# Substitutions in a minibinder against the bS18 alanine N-acetyltransferase

A helical phenylalanine, with an arginine one turn away, marked one end of the binding site on the gammaproteobacterial [ribosomal protein bS18]-alanine N-acetyltransferase. The site continued across glutamate-bearing strands. All structures and binding effects were computed and would need experimental confirmation.

Target sequence: MSKTITIQPLLASHISQLDELYPPAQSPTLDFLSRVLNKPTGRSWCIVESEQVIGVAWFSVVGTEAEIIDIRVSANHRRRGYGHRLLHDSVSVLSSHGIQTVFLEVRCTNTAAISLYEKLGFAAIARREDYYEASAGLEDALVMRRQS

Starting 77-residue binder: MEPSRVDAEEAFYEFRGVLFSLLNGRVLSKLSEEDKKLLKGAAKRFLKYGVVEVVKRNYEYYKEAIELYKKLKKLLQ

Modelled complex:
């Protein structure tokens, strides 16, 4: 039987499946992300394989602008295009609801994520020095923007 | 009173949203009174709670955020 992949709004009932995606020591914490989900400004989607949540995208919306708070795919499901599909579909829904601009921040060395974002129409608009801590020292972040 | 981790995260991301809006070319002098109120609230919460997350991330980002806050505070008076 083939596996079914769907993208759908994240519901409170999905939160119990996210512990492995969001280990307690990691930021953003699942407790914070649950607050994002529960606010009127929160917009979140998940990608589901056979009733199992395998990825989540969390946004916050104010006016016609949105930001990606976090986007994450299960380690066992990476490099299969699910991150691209999740982000593409969720941004498309946001655009259909009047969102004109989406922002994110990403580590400068995360070339795979940057490439993904560029394919989806994001472009770098700023660089923040020493934004992320890394084992070899501090690392810069890029601010990227997509306009619809 | 010391903020919880979740409160600090919330304040950080709220203030980051302000920074993104400014980078998108929003002109502070053309903001509505409602927008100014929201920005003042976000800046206040950032200073109270969000600094913890900035310090955890890196020192240079903290300095930049504080300088931007000073500029924003002056413009919103």
């Amino acid at each position: 039987m083939s596996k079914t992949i769907t993208i759908q709004p994240l519901l409170a009932s999905h939160i119990s499946q996210l512990d492995e995606l969001y280990p307690p020591a990691q930021s953003p914490t699942l407790d914070f992300l649950s607050r994002v989900l529960n606010k009127p400004t929160g917009r979140s989607w998940c990608i589901v394989e056979s009733e199992q949540v395998i990825g989540v995208a969390w946004f916050s919306v104010v006016g016609t602008e949105a930001e990606i708070i976090d986007i994450r795919v299960s380690a066992n499901h990476r490099r299969r295009g699910y991150g691209h599909r999740l982000l593409h579909d969720s941004v498309s829904v946001l655009s259909s609801h009047g969102i004109q601009t989406v922002f994110l921040e990403v580590r400068c060395t995360n070339t795979a994520a940057i490439s993904l974002y560029e394919k989806l129409g994001f472009a770098a608009i700023a660089r923040r020095e020493d934004y992320y801590e890394a084992s070899a020292g501090l690392e810069d972040a890029l601010v990227m923007r997509r306009q619809s | 009173m010391e903020p919880s981790r979740v409160d600090a995260e919330e304040a950080f991301y709220e203030f980051r949203g302000v920074l993104f809006s400014l980078l998108n070319g929003r002109v502070l002098s053309k903001l509505s009174e409602e927008d100014k109120k929201l920005l003042k609230g976000a800046a206040k919460r950032f200073l109270k709670y969000g600094v913890v997350e900035v310090v955890k991330r890196n020192y240079e980002y903290y300095k930049e955020a504080i300088e931007l806050y000073k500029k924003l505070k002056k413009l919103l008076q």

Every substitution was made in the binder. Each mutant was built from and compared with the reference, the best design up to that point.

## Helix 1 and the supporting scaffold

The first mutant carried leucine in place of Phe12, which grazed target Tyr131, and phenylalanine in place of Tyr13, which lay against target Phe32 and Ile69. The modelled interface was plausibly less stable. No reliable pose emerged, and the loss of a ring could not be separated from that of a hydroxyl.

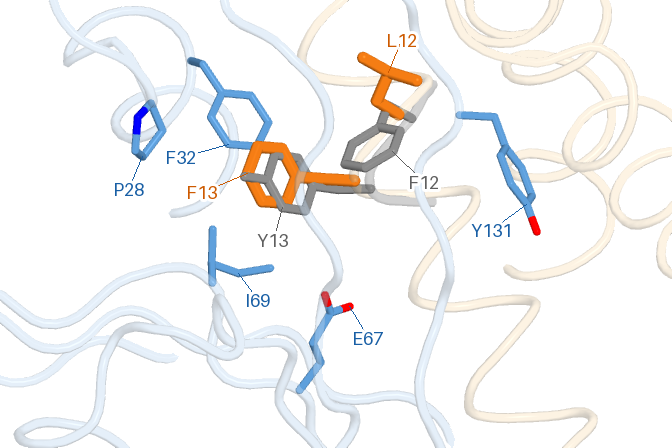
Leucine at 12 and phenylalanine at 13 near target Phe32, Ile69 and Tyr131, with old side chains gray, new ones orange and target residues blue. Each close-up shows one of several predicted models, with close polar atoms joined by dashes; the discussion ignores those that don't recur across predictions.

Lysine was put in place of Arg16, which formed salt bridges with target Glu67 and Glu105 and a hydrogen bond to the target's Ile68 backbone. The prediction was a setback, without a dependable pose. Lysine kept the charge but probably could not reach several acceptors as the guanidinium group did.

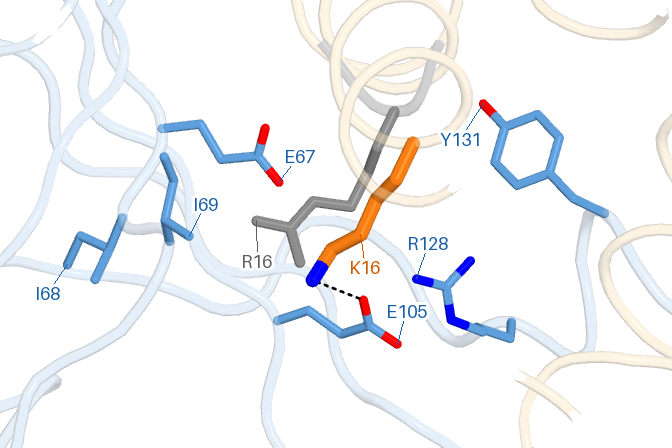
Lysine in place of Arg16, near target Glu67, Ile68 and Glu105.

Isoleucine in place of Val55 altered a helix 3 position with no lasting target contact. Predicted binding was essentially unaltered, as might be expected of a conservative change, although the pose was uncertain. The reference was retained.

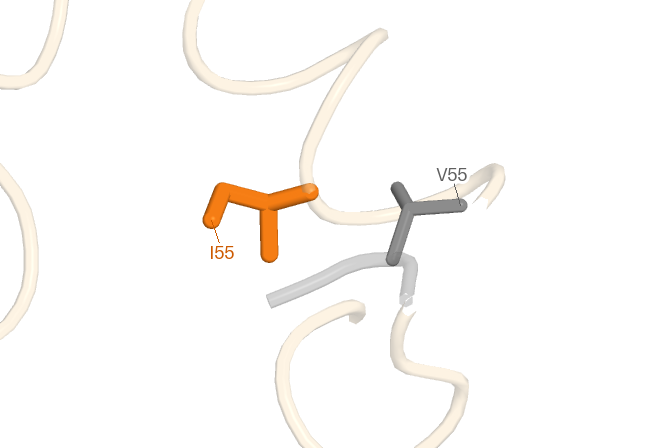
Isoleucine in place of Val55, overlaid on the earlier pose, with no target residue close enough to draw.

Valine in place of Glu10 accompanied glutamate in place of Leu23. Glu10 had touched target Phe32 and paired with Arg35 and Lys39, while Leu23 met target Ala126 and Val143. This was likely a poorer binder in the model, and its placement was unresolved. Either removing salt bridges or charging a nonpolar contact could have been responsible.

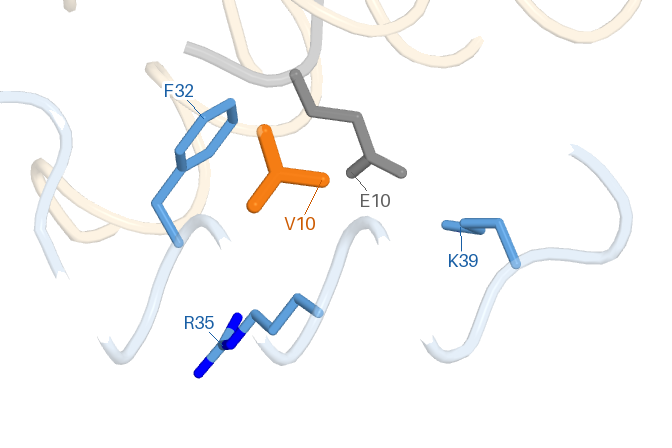
Valine in place of Glu10, near target Phe32, Arg35 and Lys39.

The next mutant had serine in place of Glu9, methionine in place of Phe20 and leucine in place of Asn24. On the target, Glu9 had hydrogen-bonded to Thr29, Phe20 had covered Glu67, Phe103, Glu105 and Val143, and Asn24 had hydrogen-bonded to Glu65 and Arg145. Relative to the reference, it was predicted to bind worse. No trustworthy pose showed whether lost hydrogen bonds or lost aromatic packing mattered more.

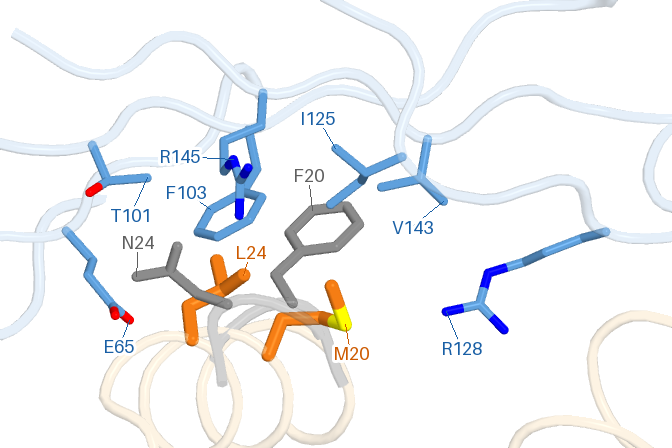
Methionine at 20 and leucine at 24, overlaid on the earlier pose near target Glu65, Phe103, Val143 and Arg145.

Tyrosine in place of Arg16, the partner of the two target glutamates, was combined with isoleucine in place of Leu19, which brushed target Arg128. The calculation suggested that this mutant may well bind less tightly, and left its pose unsettled. Losing the guanidinium group was again a plausible cause, though not isolated here.

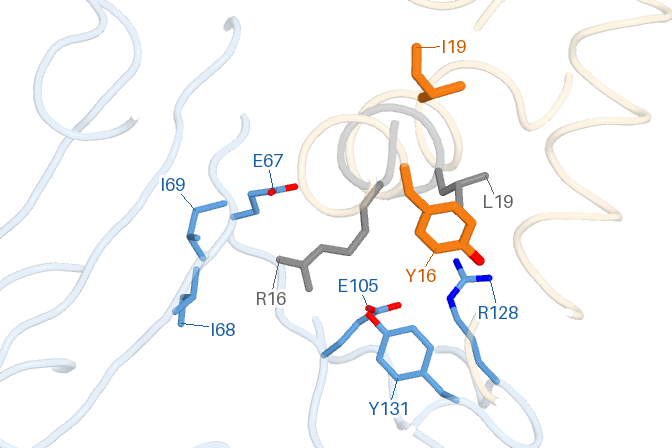
Tyrosine at 16 and isoleucine at 19, overlaid on the earlier pose near target Glu67, Glu105 and Arg128.

## The target's strands and the binder's outer positions

Alanine in place of Val6, phenylalanine in place of Gly17 and threonine in place of Val51 were introduced together. Val6 had rested on target Asp31, Phe32 and Arg35, Gly17 had made a backbone hydrogen bond to target Glu67, and Val51 had no persistent contact. The modelled interface was plausibly more stable, and this mutant became the reference. Phe17 gave up the hydrogen bond but spread over target Ser60, Val61, Val62, Glu65, Ala66 and Glu67. Ala6 no longer reached Arg35, Thr51 stayed off the target, and binder Glu9 gained contact with target Pro28. The ring probably covered surface that glycine had left bare, although the three effects were not separated.

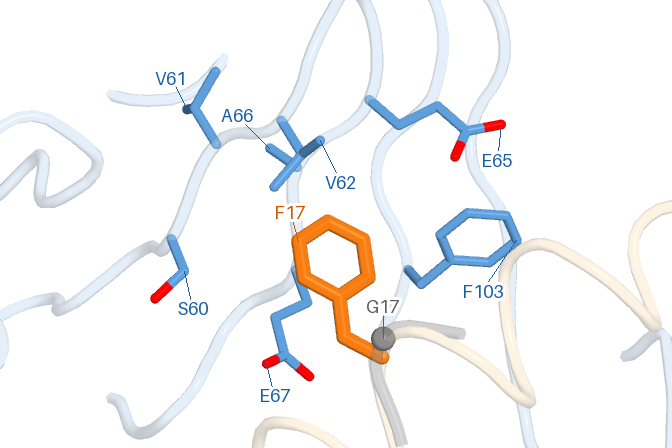
Phenylalanine in place of Gly17, beside target Ser60 to Val62 and Glu65 to Glu67.

Aspartate in place of Glu53 and glutamate in place of Leu75 changed two positions lacking steady target contact. The computed result was an improvement, and both were carried forward in the new reference. Neither new residue engaged the target, so the contacts did not explain the gain.

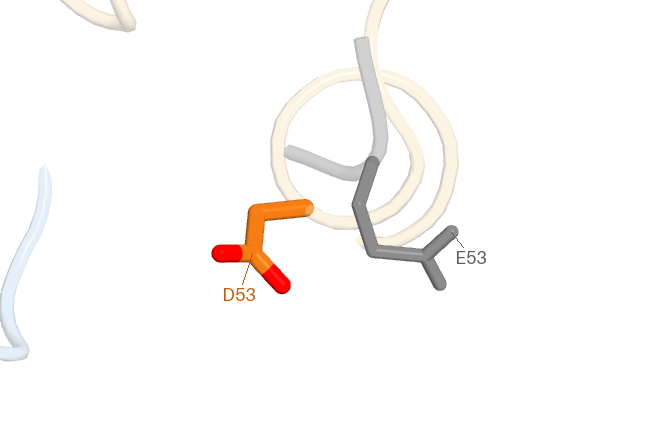
Aspartate in place of Glu53, with the old binder overlaid on the new pose and no target residue close enough to draw.

## The Phe32 patch and helix 4

Asparagine in place of Tyr13 was joined by leucine in place of Glu64 and tryptophan in place of Leu68. Tyr13 had contacted target Pro28, Phe32 and Ile69, Glu64 had paired with target Arg128 and touched Tyr132, and Leu68 had no regular partner. Together they produced much weaker predicted binding and no credible pose. Stripping a ring from a hydrophobic patch was one possible cause.

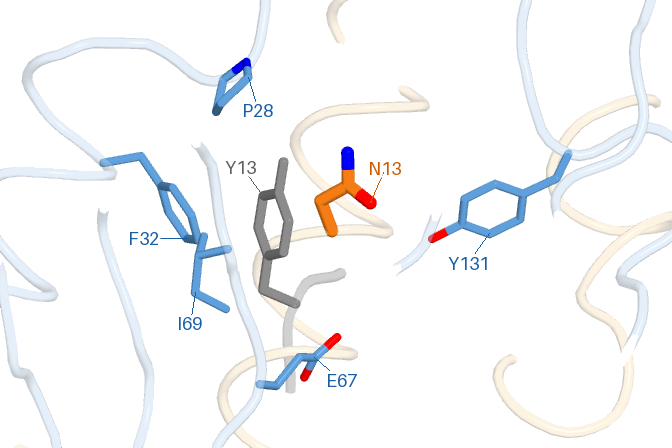
Asparagine in place of Tyr13, near target Pro28, Phe32 and Ile69.

Phenylalanine in place of Glu10, the partner of target Arg35 and Lys39, came with arginine in place of Lys63 and isoleucine in place of Leu68, both off the interface. This was likely a far poorer binder by calculation, with no reliable placement. Like valine earlier, phenylalanine could not form the salt bridges, but neither was tested alone.

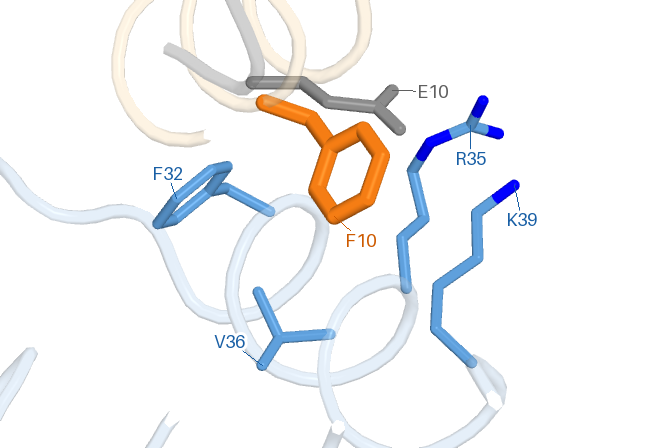
Phenylalanine in place of Glu10, near target Phe32, Arg35 and Lys39.

Glutamine was put in place of Glu9, which hydrogen-bonded to the backbone and side chain of target Thr29, and proline in place of the binder's noncontacting Glu67. Relative to the reference, predicted binding was far worse, and the pose was undetermined. Proline may have disrupted helix 4, or the amide may have been a poorer acceptor than the carboxylate.

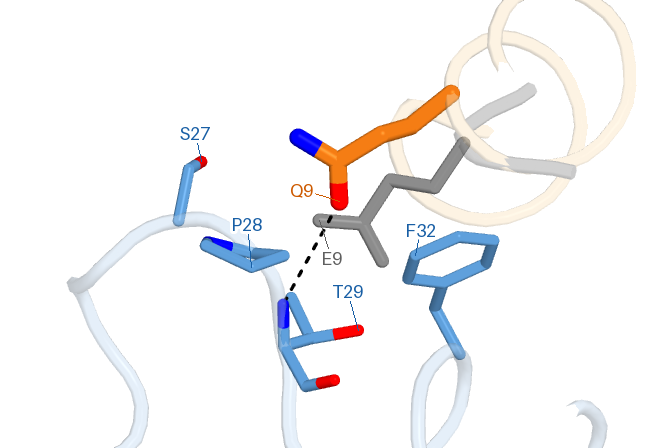
Glutamine in place of Glu9, near target Pro28, Thr29 and Phe32.

Arginine was next tested in place of Leu68, which made no steady target contact. Taken alone, it may well loosen binding, according to the model. Arg68 also stayed clear of the target, and binder Asn24 regained a hydrogen bond to target Glu65, so the contacts left the decline unexplained.

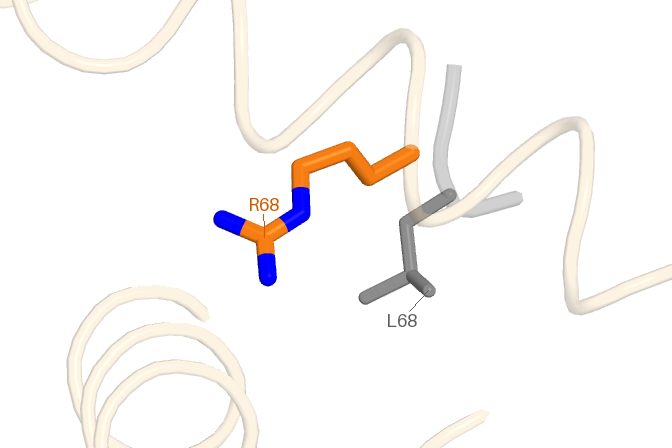
Arginine in place of Leu68, with the old binder overlaid on the new pose and no target residue close enough to draw.

## The strand surface and flanking loops

Valine was put in place of Phe17, which covered the target strands from Ser60 to Glu67. The modelled interface was plausibly much less stable. In a shifted pose, Val17 reached only target Ser60, Val62 and Glu67, with a backbone hydrogen bond to the last. Binder Arg16 leaned on that glutamate but lost its bond to target Ile68. Valine was probably too small for this broad surface.

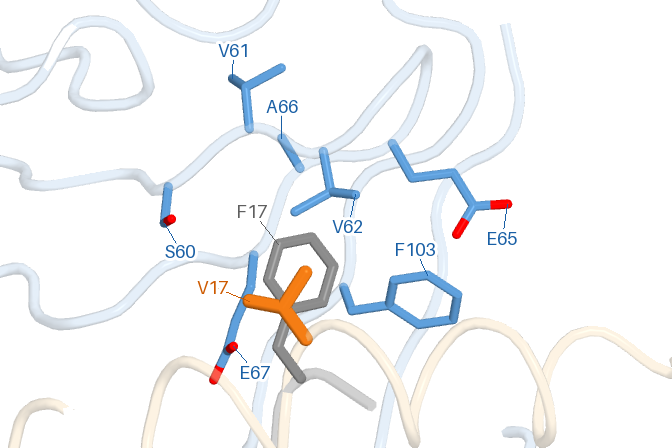
Valine in place of Phe17, near target Ser60, Val62 and Glu67.

Leucine in place of Arg5 was paired with asparagine in place of Arg16. Arg5 had hydrogen-bonded to target Ser27 and the Pro24 and Gln26 backbones, while Arg16 bridged target Glu67 and Glu105. The prediction was a large setback, with no dependable pose. Both polar networks were presumably compromised.

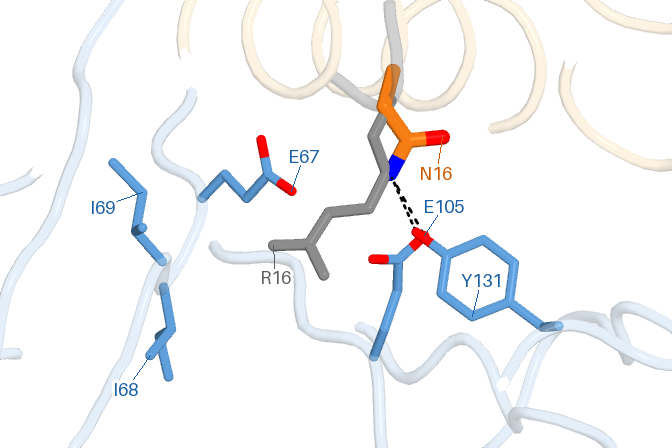
Asparagine in place of Arg16, near target Glu67, Ile68 and Glu105.

Another mutant combined histidine in place of the strand-covering Phe17, arginine in place of Ser21, which hydrogen-bonded to target Glu65, and phenylalanine in place of the noncontacting Leu68. These produced much weaker computed binding. The pose moved, His17 touched target Val62 and Ala66 and hydrogen-bonded to Glu67, Arg21 formed a salt bridge with target Glu65, and Phe68 made no lasting contact. The polar gains apparently did not offset the reduced packing.

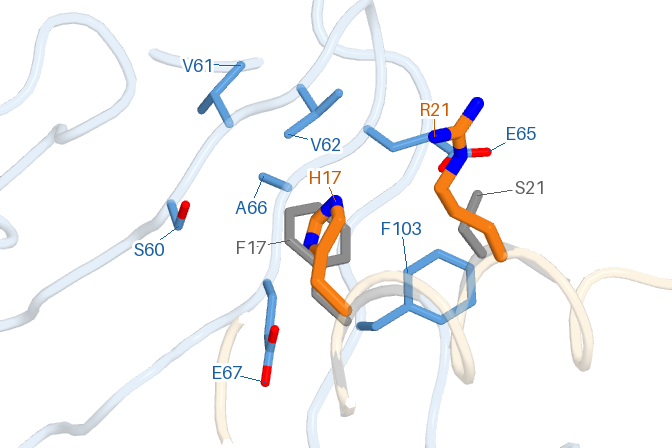
Histidine at 17 and arginine at 21, near target Val62, Glu65, Ala66 and Glu67.

Isoleucine in place of Phe17, on the same strands, accompanied threonine in place of Leu28 and aspartate in place of Glu60, neither previously in steady contact. The model made this a likely poorer binder. In an altered pose, Ile17 retained target Val61, Val62, Ala66 and Glu67, while Thr28 remained unengaged. Asp60 paired with target Arg128, and binder Tyr61 reached target Tyr131. Incomplete coverage at 17 again offered a possible explanation.

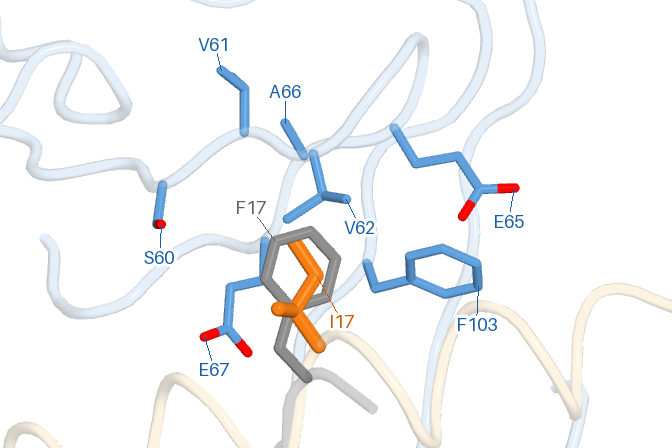
Isoleucine in place of Phe17, near target Val61, Val62, Ala66 and Glu67.

Phenylalanine was put in place of Arg5, which donated hydrogen bonds to the target's Pro24–Ser27 loop and touched Thr29. Relative to the reference, it was predicted to bind worse. Only the Thr29 contact survived, probably because the ring offered no donors to the loop's oxygens.

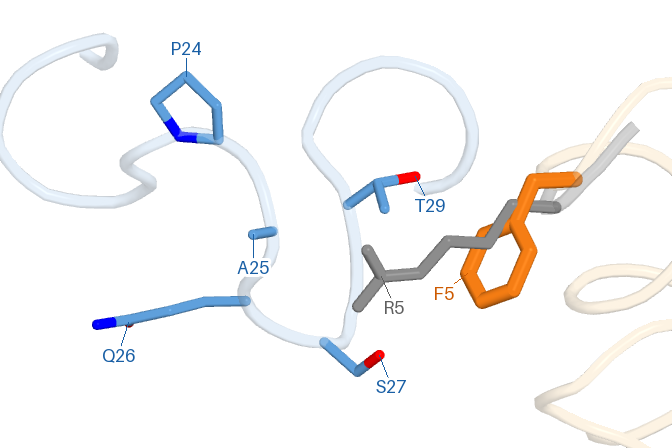
Phenylalanine in place of Arg5, near target Pro24, Gln26, Ser27 and Thr29.

Glutamine was put in place of Glu64, which formed a salt bridge with target Arg128 and rested against Tyr132. Taken alone, this substitution may well tighten binding greatly, by the model's estimate, and it was kept. Gln64 hydrogen-bonded to Arg128 and the pose shifted. Binder Lys56 now met target Tyr132, binder Tyr59 met target Tyr131, and binder Glu60 hydrogen-bonded to the target's Glu129 backbone. Removing a charge near target Glu129 and Asp130 may have allowed a closer approach.

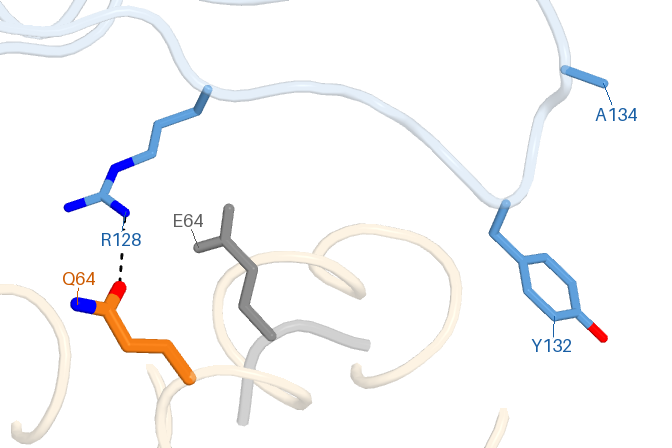
Glutamine in place of Glu64, near target Arg128 and Tyr132.

## The assembled interface

The best design carried Ala6, Phe17, Thr51, Asp53, Gln64 and Glu75. It was predicted to bind far better than the starting design, with a confidently modelled interface.

Final sequence: MEPSRADAEEAFYEFRFVLFSLLNGRVLSKLSEEDKKLLKGAAKRFLKYGTVDVVKRNYEYYKQAIELYKKLKKELQ

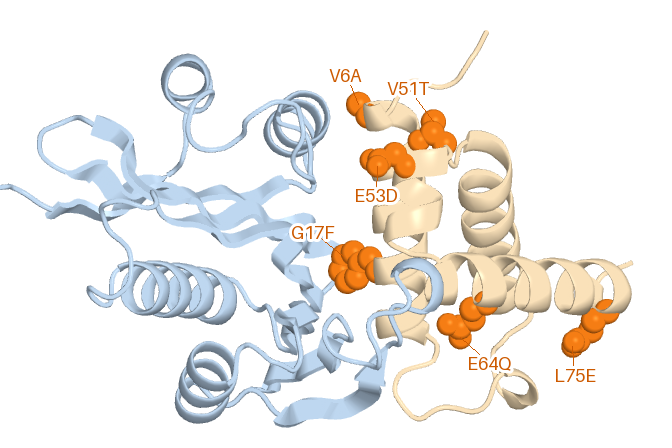
The final complex, with the target pale blue, the binder pale orange and side chains differing from the start as orange spheres.

The predictions favored binder Arg16 between target Glu67 and Glu105, a broad nonpolar ring at 17 over the strands, and Arg5 donating to the Pro24–Ser27 loop. Neutral, polar Gln64 suited target Arg128, with binder Lys56, Tyr59 and Glu60 extending the interface toward target Glu129, Tyr131 and Tyr132. Combined mutants gave less direct support for keeping binder Glu9 at target Thr29, Glu10 at Arg35 and Lys39, Tyr13 on the Phe32 patch, and Phe20 and Asn24 beside Phe103. The predictions disfavored replacing either arginine, even with lysine at 16, and placing smaller or polar residues at 17, arginine at 68 or, tentatively, proline within helix 4.